Minibinder mutations against a Bacteroidota methyltransferase domain protein

The binder covers a surface of the target, a methyltransferase domain protein from Bacteroidota, that runs from a helix lined with polar side chains, across a short strand, to a loop rich in aromatic residues. The binder itself is a 71-residue minibinder with two helices. All structures and outcomes described here are computed predictions, and none has been tested experimentally.

Target sequence: MFCPLCNNVNTEVFQEVNSKLYYKCYNCDLIFLDKAHYLNQEEEKKRYNFHQNSLENQGYIDFLSQLINPLKEFLKPTFQGLDFGCGPNSVLAQLMNQYGFSCDFYDPYFFPKLVKNKTYNFITATECFEHFFEPKKEIELLISLLKPNSYLGIMTELLADESNFKNWYYIKDPSHVCFYSLKSFEFLCKKYGFKMLYTDKKRVVILIYQGV

Starting binder sequence: QRILTPEEVLRRFPSRRRQALEQAEDVAEERAAAGGRGSPEERERQERLYMAGLNVLQSIARLLREALRAQ

The predicted pose of the binder on its target:
Amino acid sequence: MFCPLCNNVNTEVFQEVNSKLYYKCYNCDLIFLDKAHYLNQEEEKKRYNFHQNSLENQGYIDFLSQLINPLKEFLKPTFQGLDFGCGPNSVLAQLMNQYGFSCDFYDPYFFPKLVKNKTYNFITATECFEHFFEPKKEIELLISLLKPNSYLGIMTELLADESNFKNWYYIKDPSHVCFYSLKSFEFLCKKYGFKMLYTDKKRVVILIYQGV
Amino acid sequence: QRILTPEEVLRRFPSRRRQALEQAEDVAEERAAAGGRGSPEERERQERLYMAGLNVLQSIARLLREALRAQ
């Protein structure tokens, strides 16, 4: 079994939970779901809720602020950003606009067209890394959209304690296919030339892309 | 989250409004080019894109209404 993040063959069965088989990559520390259990496009689409992810939902704003608050301290007023995986309402891009930052938005289902030949000073990716069927391809796309010395802000629940994996609420969502640890992001930093600037060790990781 | 002034809304959101309007334009062009021959899947995709663009435009309009009321 090839790891979908690093393409290494050093993967082993990790656990079976509720008839779903999970693998662990010992090169990059990713835990990932067997492709046999992936949702098809129609099943994945049903998980979207237009009204839940909106500016009218203060809980959602508070959730996004866990990334936005530390991220904005690294940004200059002239920076241009992209919210990658923005959802149907592009809420994070709206919040960044309210803080005075230009922020474009992309989502494969709702806003699938990237601005041609544009690269960004910051990219946010919230609640999307765990859904990447091909995380290597998606991360390389993100890198192609970053300027050198530019920021990538990620929000995805981090696996800290593997002994609790089978009881972890994050695996209960059928659309969650990849599960990252801090070691996974440390691997990504070494592989792609990022440096980790901030983490809450729970769900927020802020990287700077050094351009090498 | 503070309420923006009407000037701030109009100044800060023109690129988002343009992006949403361009998507609506693209869907309209695709529908015209297809002449009604698109698959059910293609028509669903087009409706999804149209509704997503409309949501962005509505959120900007909502922010402007709130800013005008707060004056």

In the starting model, binder helix 1 stretches from target Gln98 past Phe105 to Lys113, while helix 2 lies against target Tyr109, Phe110 and Phe111 and reaches Glu56. Each trial makes one or more mutations in the parent, the best binder so far, and is compared with it.

Following A52V/S59T, predicted binding to the target is reduced. In the parent, binder Ala52 sits against target Phe110 and Phe111, and binder Ser59 hydrogen bonds to target Gln94. The variant cannot be placed reliably on the target. Both mutations put β-branched residues into helix 2, which may crowd the interface or strain the helix, but their effects cannot be separated. Neither is kept.

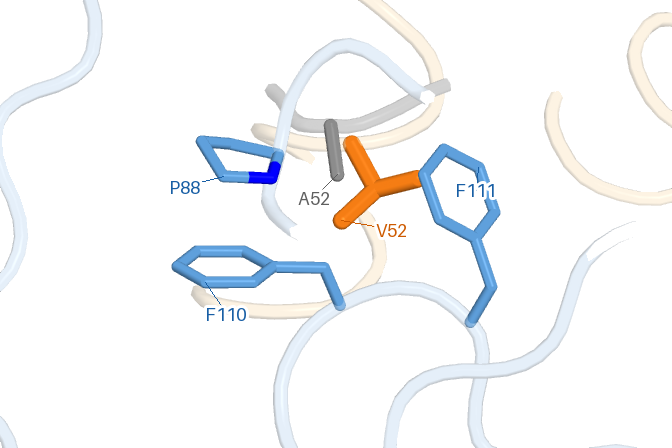
A52V laid onto the parent's pose, with the old side chain in gray, the new one in orange, and target Pro88, Phe110 and Phe111 in blue. Here and below, any dashes link polar atoms that lie close in one sampled model; the discussion ignores those that don't recur across predictions.

Our model estimates that R12N boosts binding. Arg12, in binder helix 1, hydrogen bonds to the backbone of target Gln98, whereas Asn12 only grazes target Asn97. Binder Arg48 also stops packing against target Tyr109, so the contacts do not explain the gain. R12N is carried forward.

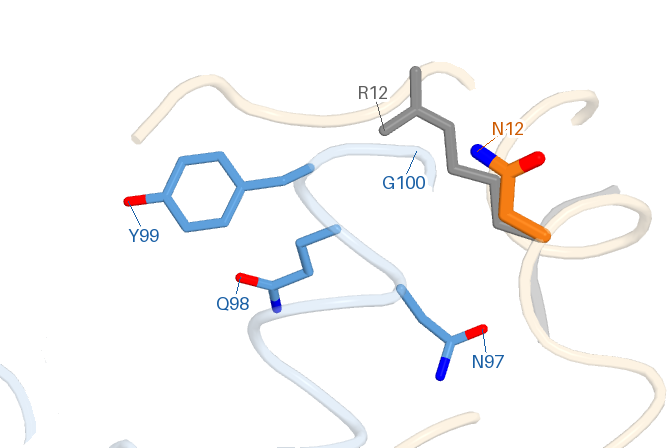
R12N beside target Asn97, Gln98, Tyr99 and Gly100.

When R16A/L49Q is introduced, the complex is predicted to be much tighter. Binder Arg16 hydrogen bonds to target Ser90, Gln94 and the Asn89 backbone, and rests against Gln94 and Phe105. Ala16 retains only the Phe105 contact. In binder helix 2, Gln49 keeps the leucine's packing against target Phe110 and Pro112 and adds a hydrogen bond to the Tyr109 backbone. Binder Arg48 regains its packing on target Tyr109, binder Phe13 and Leu63 leave target Gln94, and binder Glu44 no longer sits near the like-charged target Glu42. Removing an arginine that is costly to desolvate may help, as may the new backbone bond, but neither mutation is tested alone. Both are carried forward.

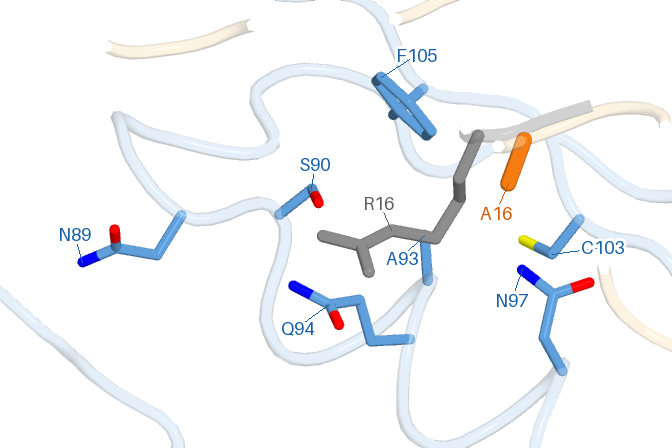
R16A with target residues including Asn89, Ser90, Gln94 and Phe105.

Following Q1S/R48Y, modelled binding is reduced. Gln1, at the binder's N terminus, touches and hydrogen bonds to target Tyr99, while Ser1 finds no lasting partner. Binder Tyr48 keeps the arginine's packing on target Tyr109 and Phe110, adds Phe50 and removes a positive charge near Lys45, but gives up the bond to the Tyr109 backbone. Binder Gln19 and Arg45 also gain packing. The lost hydrogen bonds may outweigh these additions, though either mutation could be responsible. The parent stays.

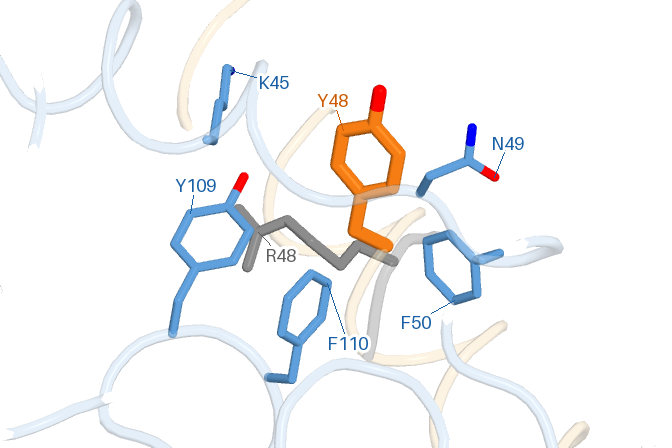
R48Y among target Lys45, Phe50, Tyr109 and Phe110.

Our model estimates that A20V diminishes binding. Ala20, in binder helix 1, lightly brushes target Phe105, and valine brushes Phe111 as well without packing firmly on either. Binder Glu44 also returns to the vicinity of target Glu42. The position may prefer a small residue that favors a helix, although such faint contacts say little. Ala20 is retained.

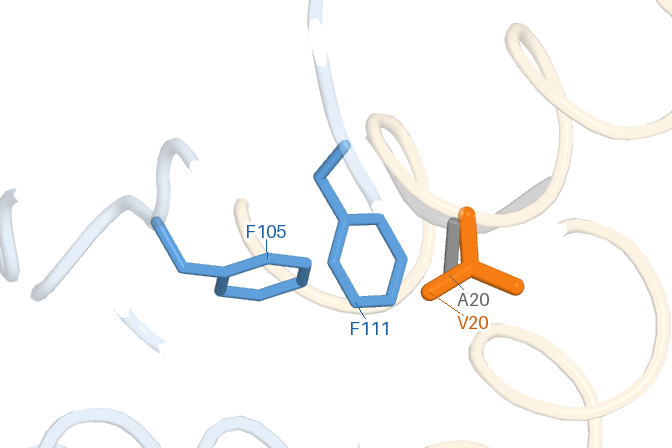
A20V near target Phe105 and Phe111.

When Q49N is introduced, the predicted complex is weaker. Binder Gln49 reaches target Phe110, Pro112 and the Tyr109 backbone, whereas asparagine, one methylene shorter, touches only Pro112. These losses accompany the drop but need not be its cause. The parent keeps Gln49.

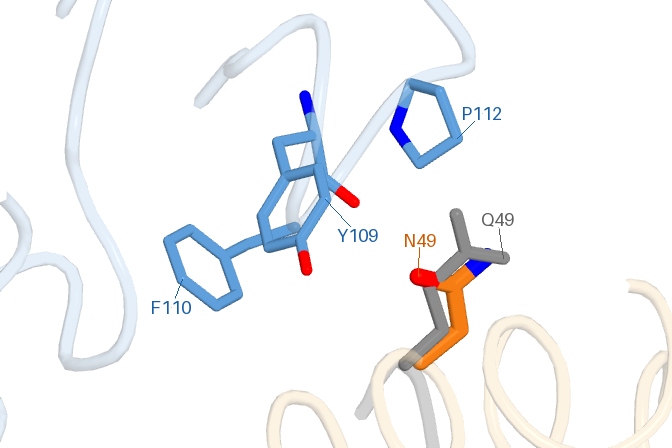
Q49N beside target Tyr109, Phe110 and Pro112.

Following A20E, predicted binding is sharply reduced. Binder Ala20 lies at the edge of target Phe105, and with glutamate there the model finds no dependable arrangement of the complex. As with valine, the extra bulk may be unwelcome, and a carboxylate shielded from water beside an aromatic ring would carry a further cost. The mutation is dropped.

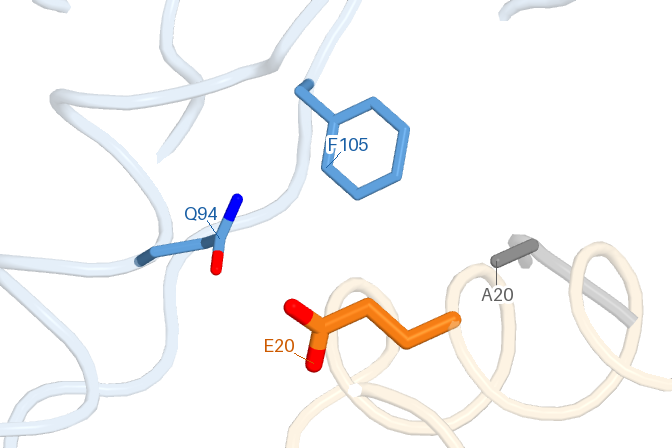
A20E with target Gln94 and Phe105.

Our model estimates that Q23I weakens binding. Gln23, in binder helix 1, lies against target Phe111 and hydrogen bonds to the Phe110 backbone. Isoleucine preserves the packing but has no polar group for the bond, and binder Arg48 loses its packing on target Tyr109. This suggests that the aromatic loop needs partners for its backbone as well as its rings. Gln23 stays.

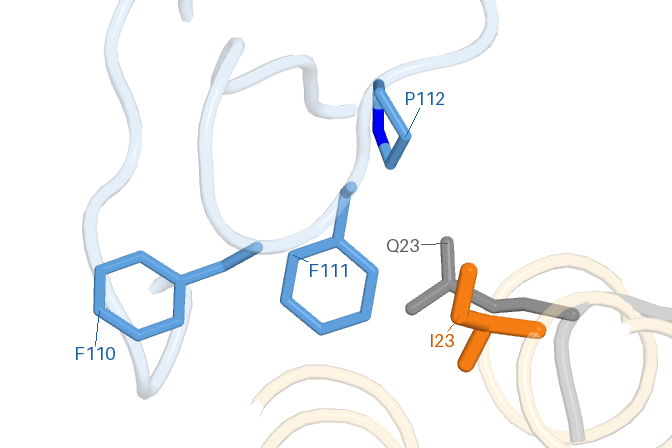
Q23I next to target Phe110, Phe111 and Pro112.

When F13N is introduced, the modelled complex is weaker. Phe13, in binder helix 1, spans Asn97 and Gln98 on the target helix. Asn13 touches and hydrogen bonds to target Asn97 but lets go of Gln98. A broad ring appears to serve better here than a small polar group, even against polar residues, and the parent is unchanged.

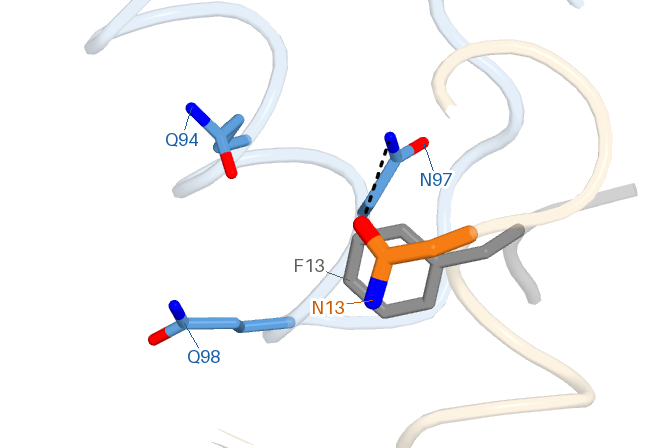
F13N with target Gln94, Asn97 and Gln98.

Following N12Y, computed binding is reduced. In the current parent, binder Asn12 hydrogen bonds to the backbone of target Asn97. Tyrosine exchanges that bond for packing against target Asn97 and Gly100. A short polar side chain may fit the end of this target helix better than a large one, which agrees with the earlier gain over arginine. Asn12 is kept.

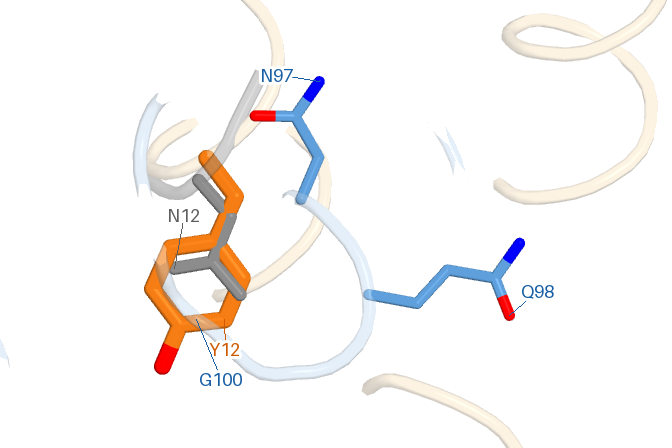
N12Y near target Asn97, Gln98 and Gly100.

Our model estimates that Q19S greatly diminishes binding. Gln19, in binder helix 1, both rests on target Phe105 and hydrogen bonds to its backbone. The variant has no trustworthy placement from which to read contacts, but serine is probably too short to reach the target strand. The parent retains Gln19.

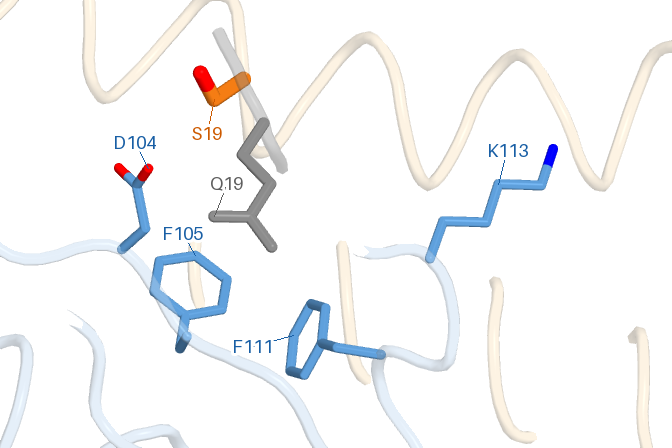
Q19S laid onto the parent's pose, with target Asp104, Phe105, Phe111 and Lys113.

When N12M is introduced, the complex is expected to be much weaker. Binder Met12 cannot make the asparagine's bond to the backbone of target Asn97 and contacts only Gly100. Unlike tyrosine, it does not even pack against Asn97, which may account for the larger penalty. The mutation is discarded.

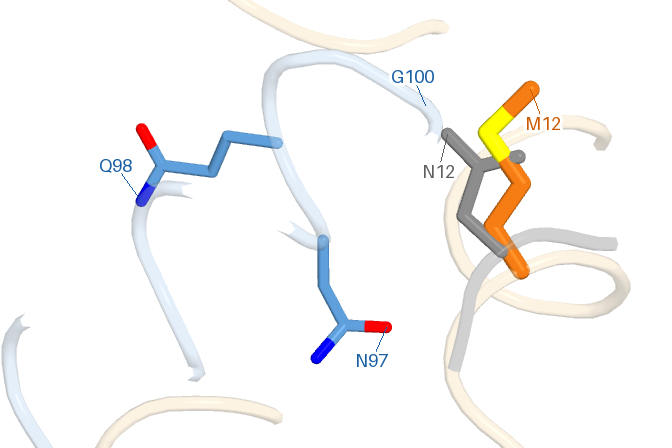
N12M beside target Asn97, Gln98 and Gly100.

Following Q49R, predicted binding is essentially unaltered. Binder Arg49 touches target Pro112 but loses the glutamine's contact with Phe110 and its bond to the Tyr109 backbone. Asparagine loses the same contacts and fares worse, so contacts alone do not explain this position, and side-chain length or helix propensity may matter. With no clear gain, Gln49 remains.

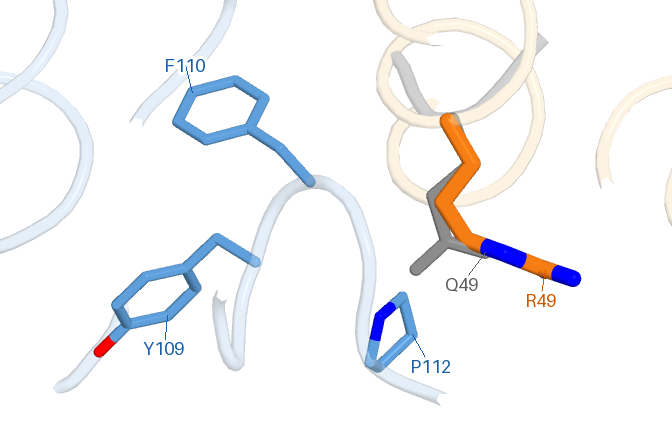
Q49R with target Tyr109, Phe110 and Pro112.

Our model estimates that F13L/G53Y strongly diminishes binding. In the parent, binder Phe13 covers target Asn97 and Gln98, and Gly53 in binder helix 2 just reaches target Phe111. The variant does not dock convincingly. Tyrosine may not fit where glycine sits, and leucine may cover the target helix less well, but the trial cannot distinguish these possibilities. Neither mutation is kept.

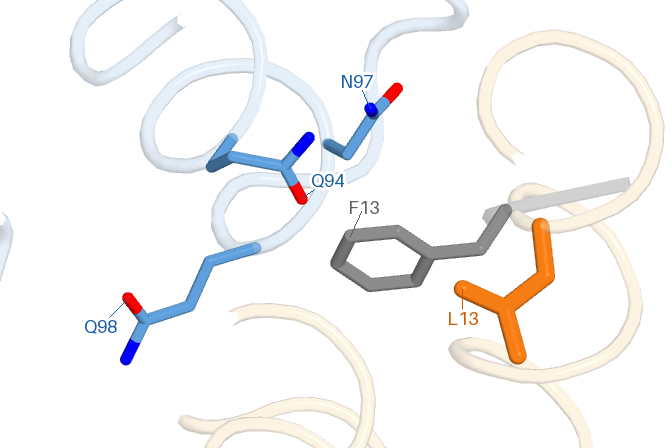
F13L near target Gln94, Asn97 and Gln98.

When Q49W/V56I is introduced, the predicted complex is far weaker. Binder Trp49 has the same partners as glutamine, including the backbone of target Tyr109. Further along helix 2, Ile56 keeps the valine's packing on target Phe105 and Phe111 and adds Asn89. Binder Gln19 gains contact with target Asp104, while binder Arg48 stops packing on target Tyr109. These modest changes do not explain so large a drop, though added bulk at either position could disturb the fit. The parent stays.

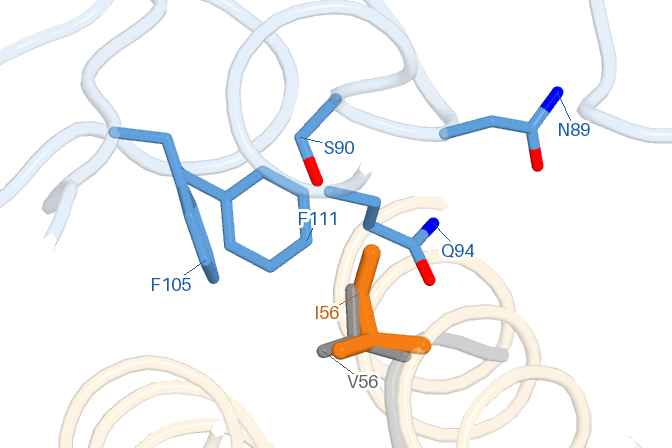
V56I among target Asn89, Ser90, Gln94, Phe105 and Phe111.

Following S15N, predicted binding is enhanced. Ser15, in binder helix 1, hydrogen bonds to target Asp104 on the strand, whereas Asn15 bonds to target Ser102 in the preceding loop. The longer amide may reach its partner with better geometry, although the exchange alone does not establish this. S15N is carried forward.

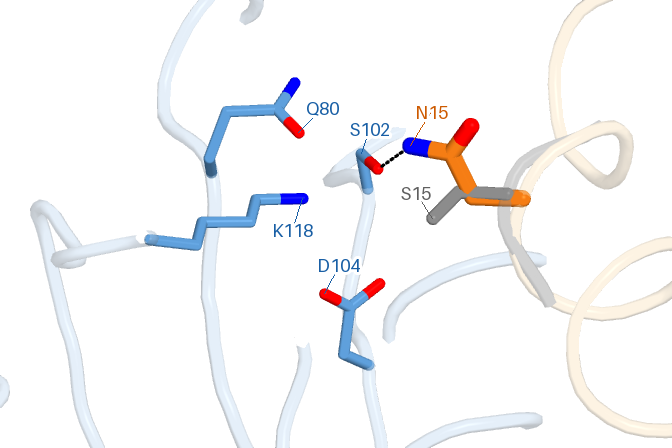
S15N with target Gln80, Ser102, Asp104 and Lys118.

The best design overall carries R12N/S15N/R16A/L49Q. It is predicted to bind far better than the starting design, and its interface is modelled with confidence.

Final binder sequence: QRILTPEEVLRNFPNARRQALEQAEDVAEERAAAGGRGSPEERERQERQYMAGLNVLQSIARLLREALRAQ

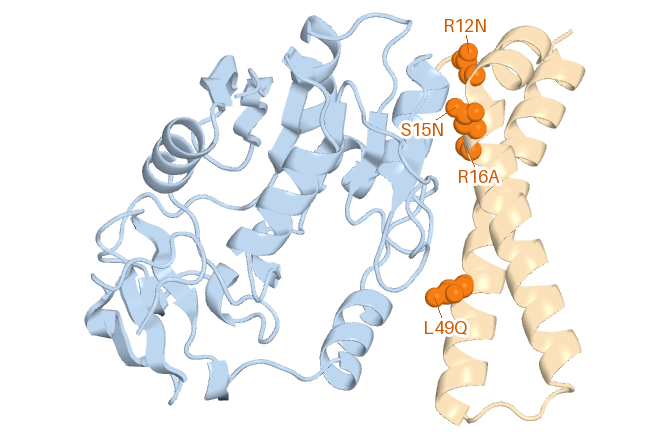
The final complex, with the target in pale blue, the binder in pale orange, and side chains that differ from the start as orange spheres.

Against this target, the predictions favor compact side chains over the aromatic rings, surrounded by polar groups that reach the backbone. Binder Ala16, Ala52 and Val56 cover target Phe105, Phe110 and Phe111, with Ala20 and Gly53 close by. Binder Gln19 and Gln23 supply long amides for the backbones of target Phe105 and Phe110. Around the end of the target helix, the favored binder residues are an aromatic Phe13 and the short amides Asn12 and Asn15.

Binder position 49 accepts glutamine or arginine about equally, and neighboring Arg48 bonds to the backbone of target Tyr109 despite lying near target Lys45. In the final model, binder Asp26, Glu44 and Arg62 form salt bridges with target Lys113, Lys45 and Glu56, respectively, though no trial tests them.

The predictions argue against large side chains at binder position 12, valine or glutamate at 20, shortening Gln19 or Gln49, a nonpolar replacement for Gln23, and a small polar one for Phe13. Extra bulk at binder positions 52, 53 and 56 also looks unfavorable, but that evidence comes only from paired mutations.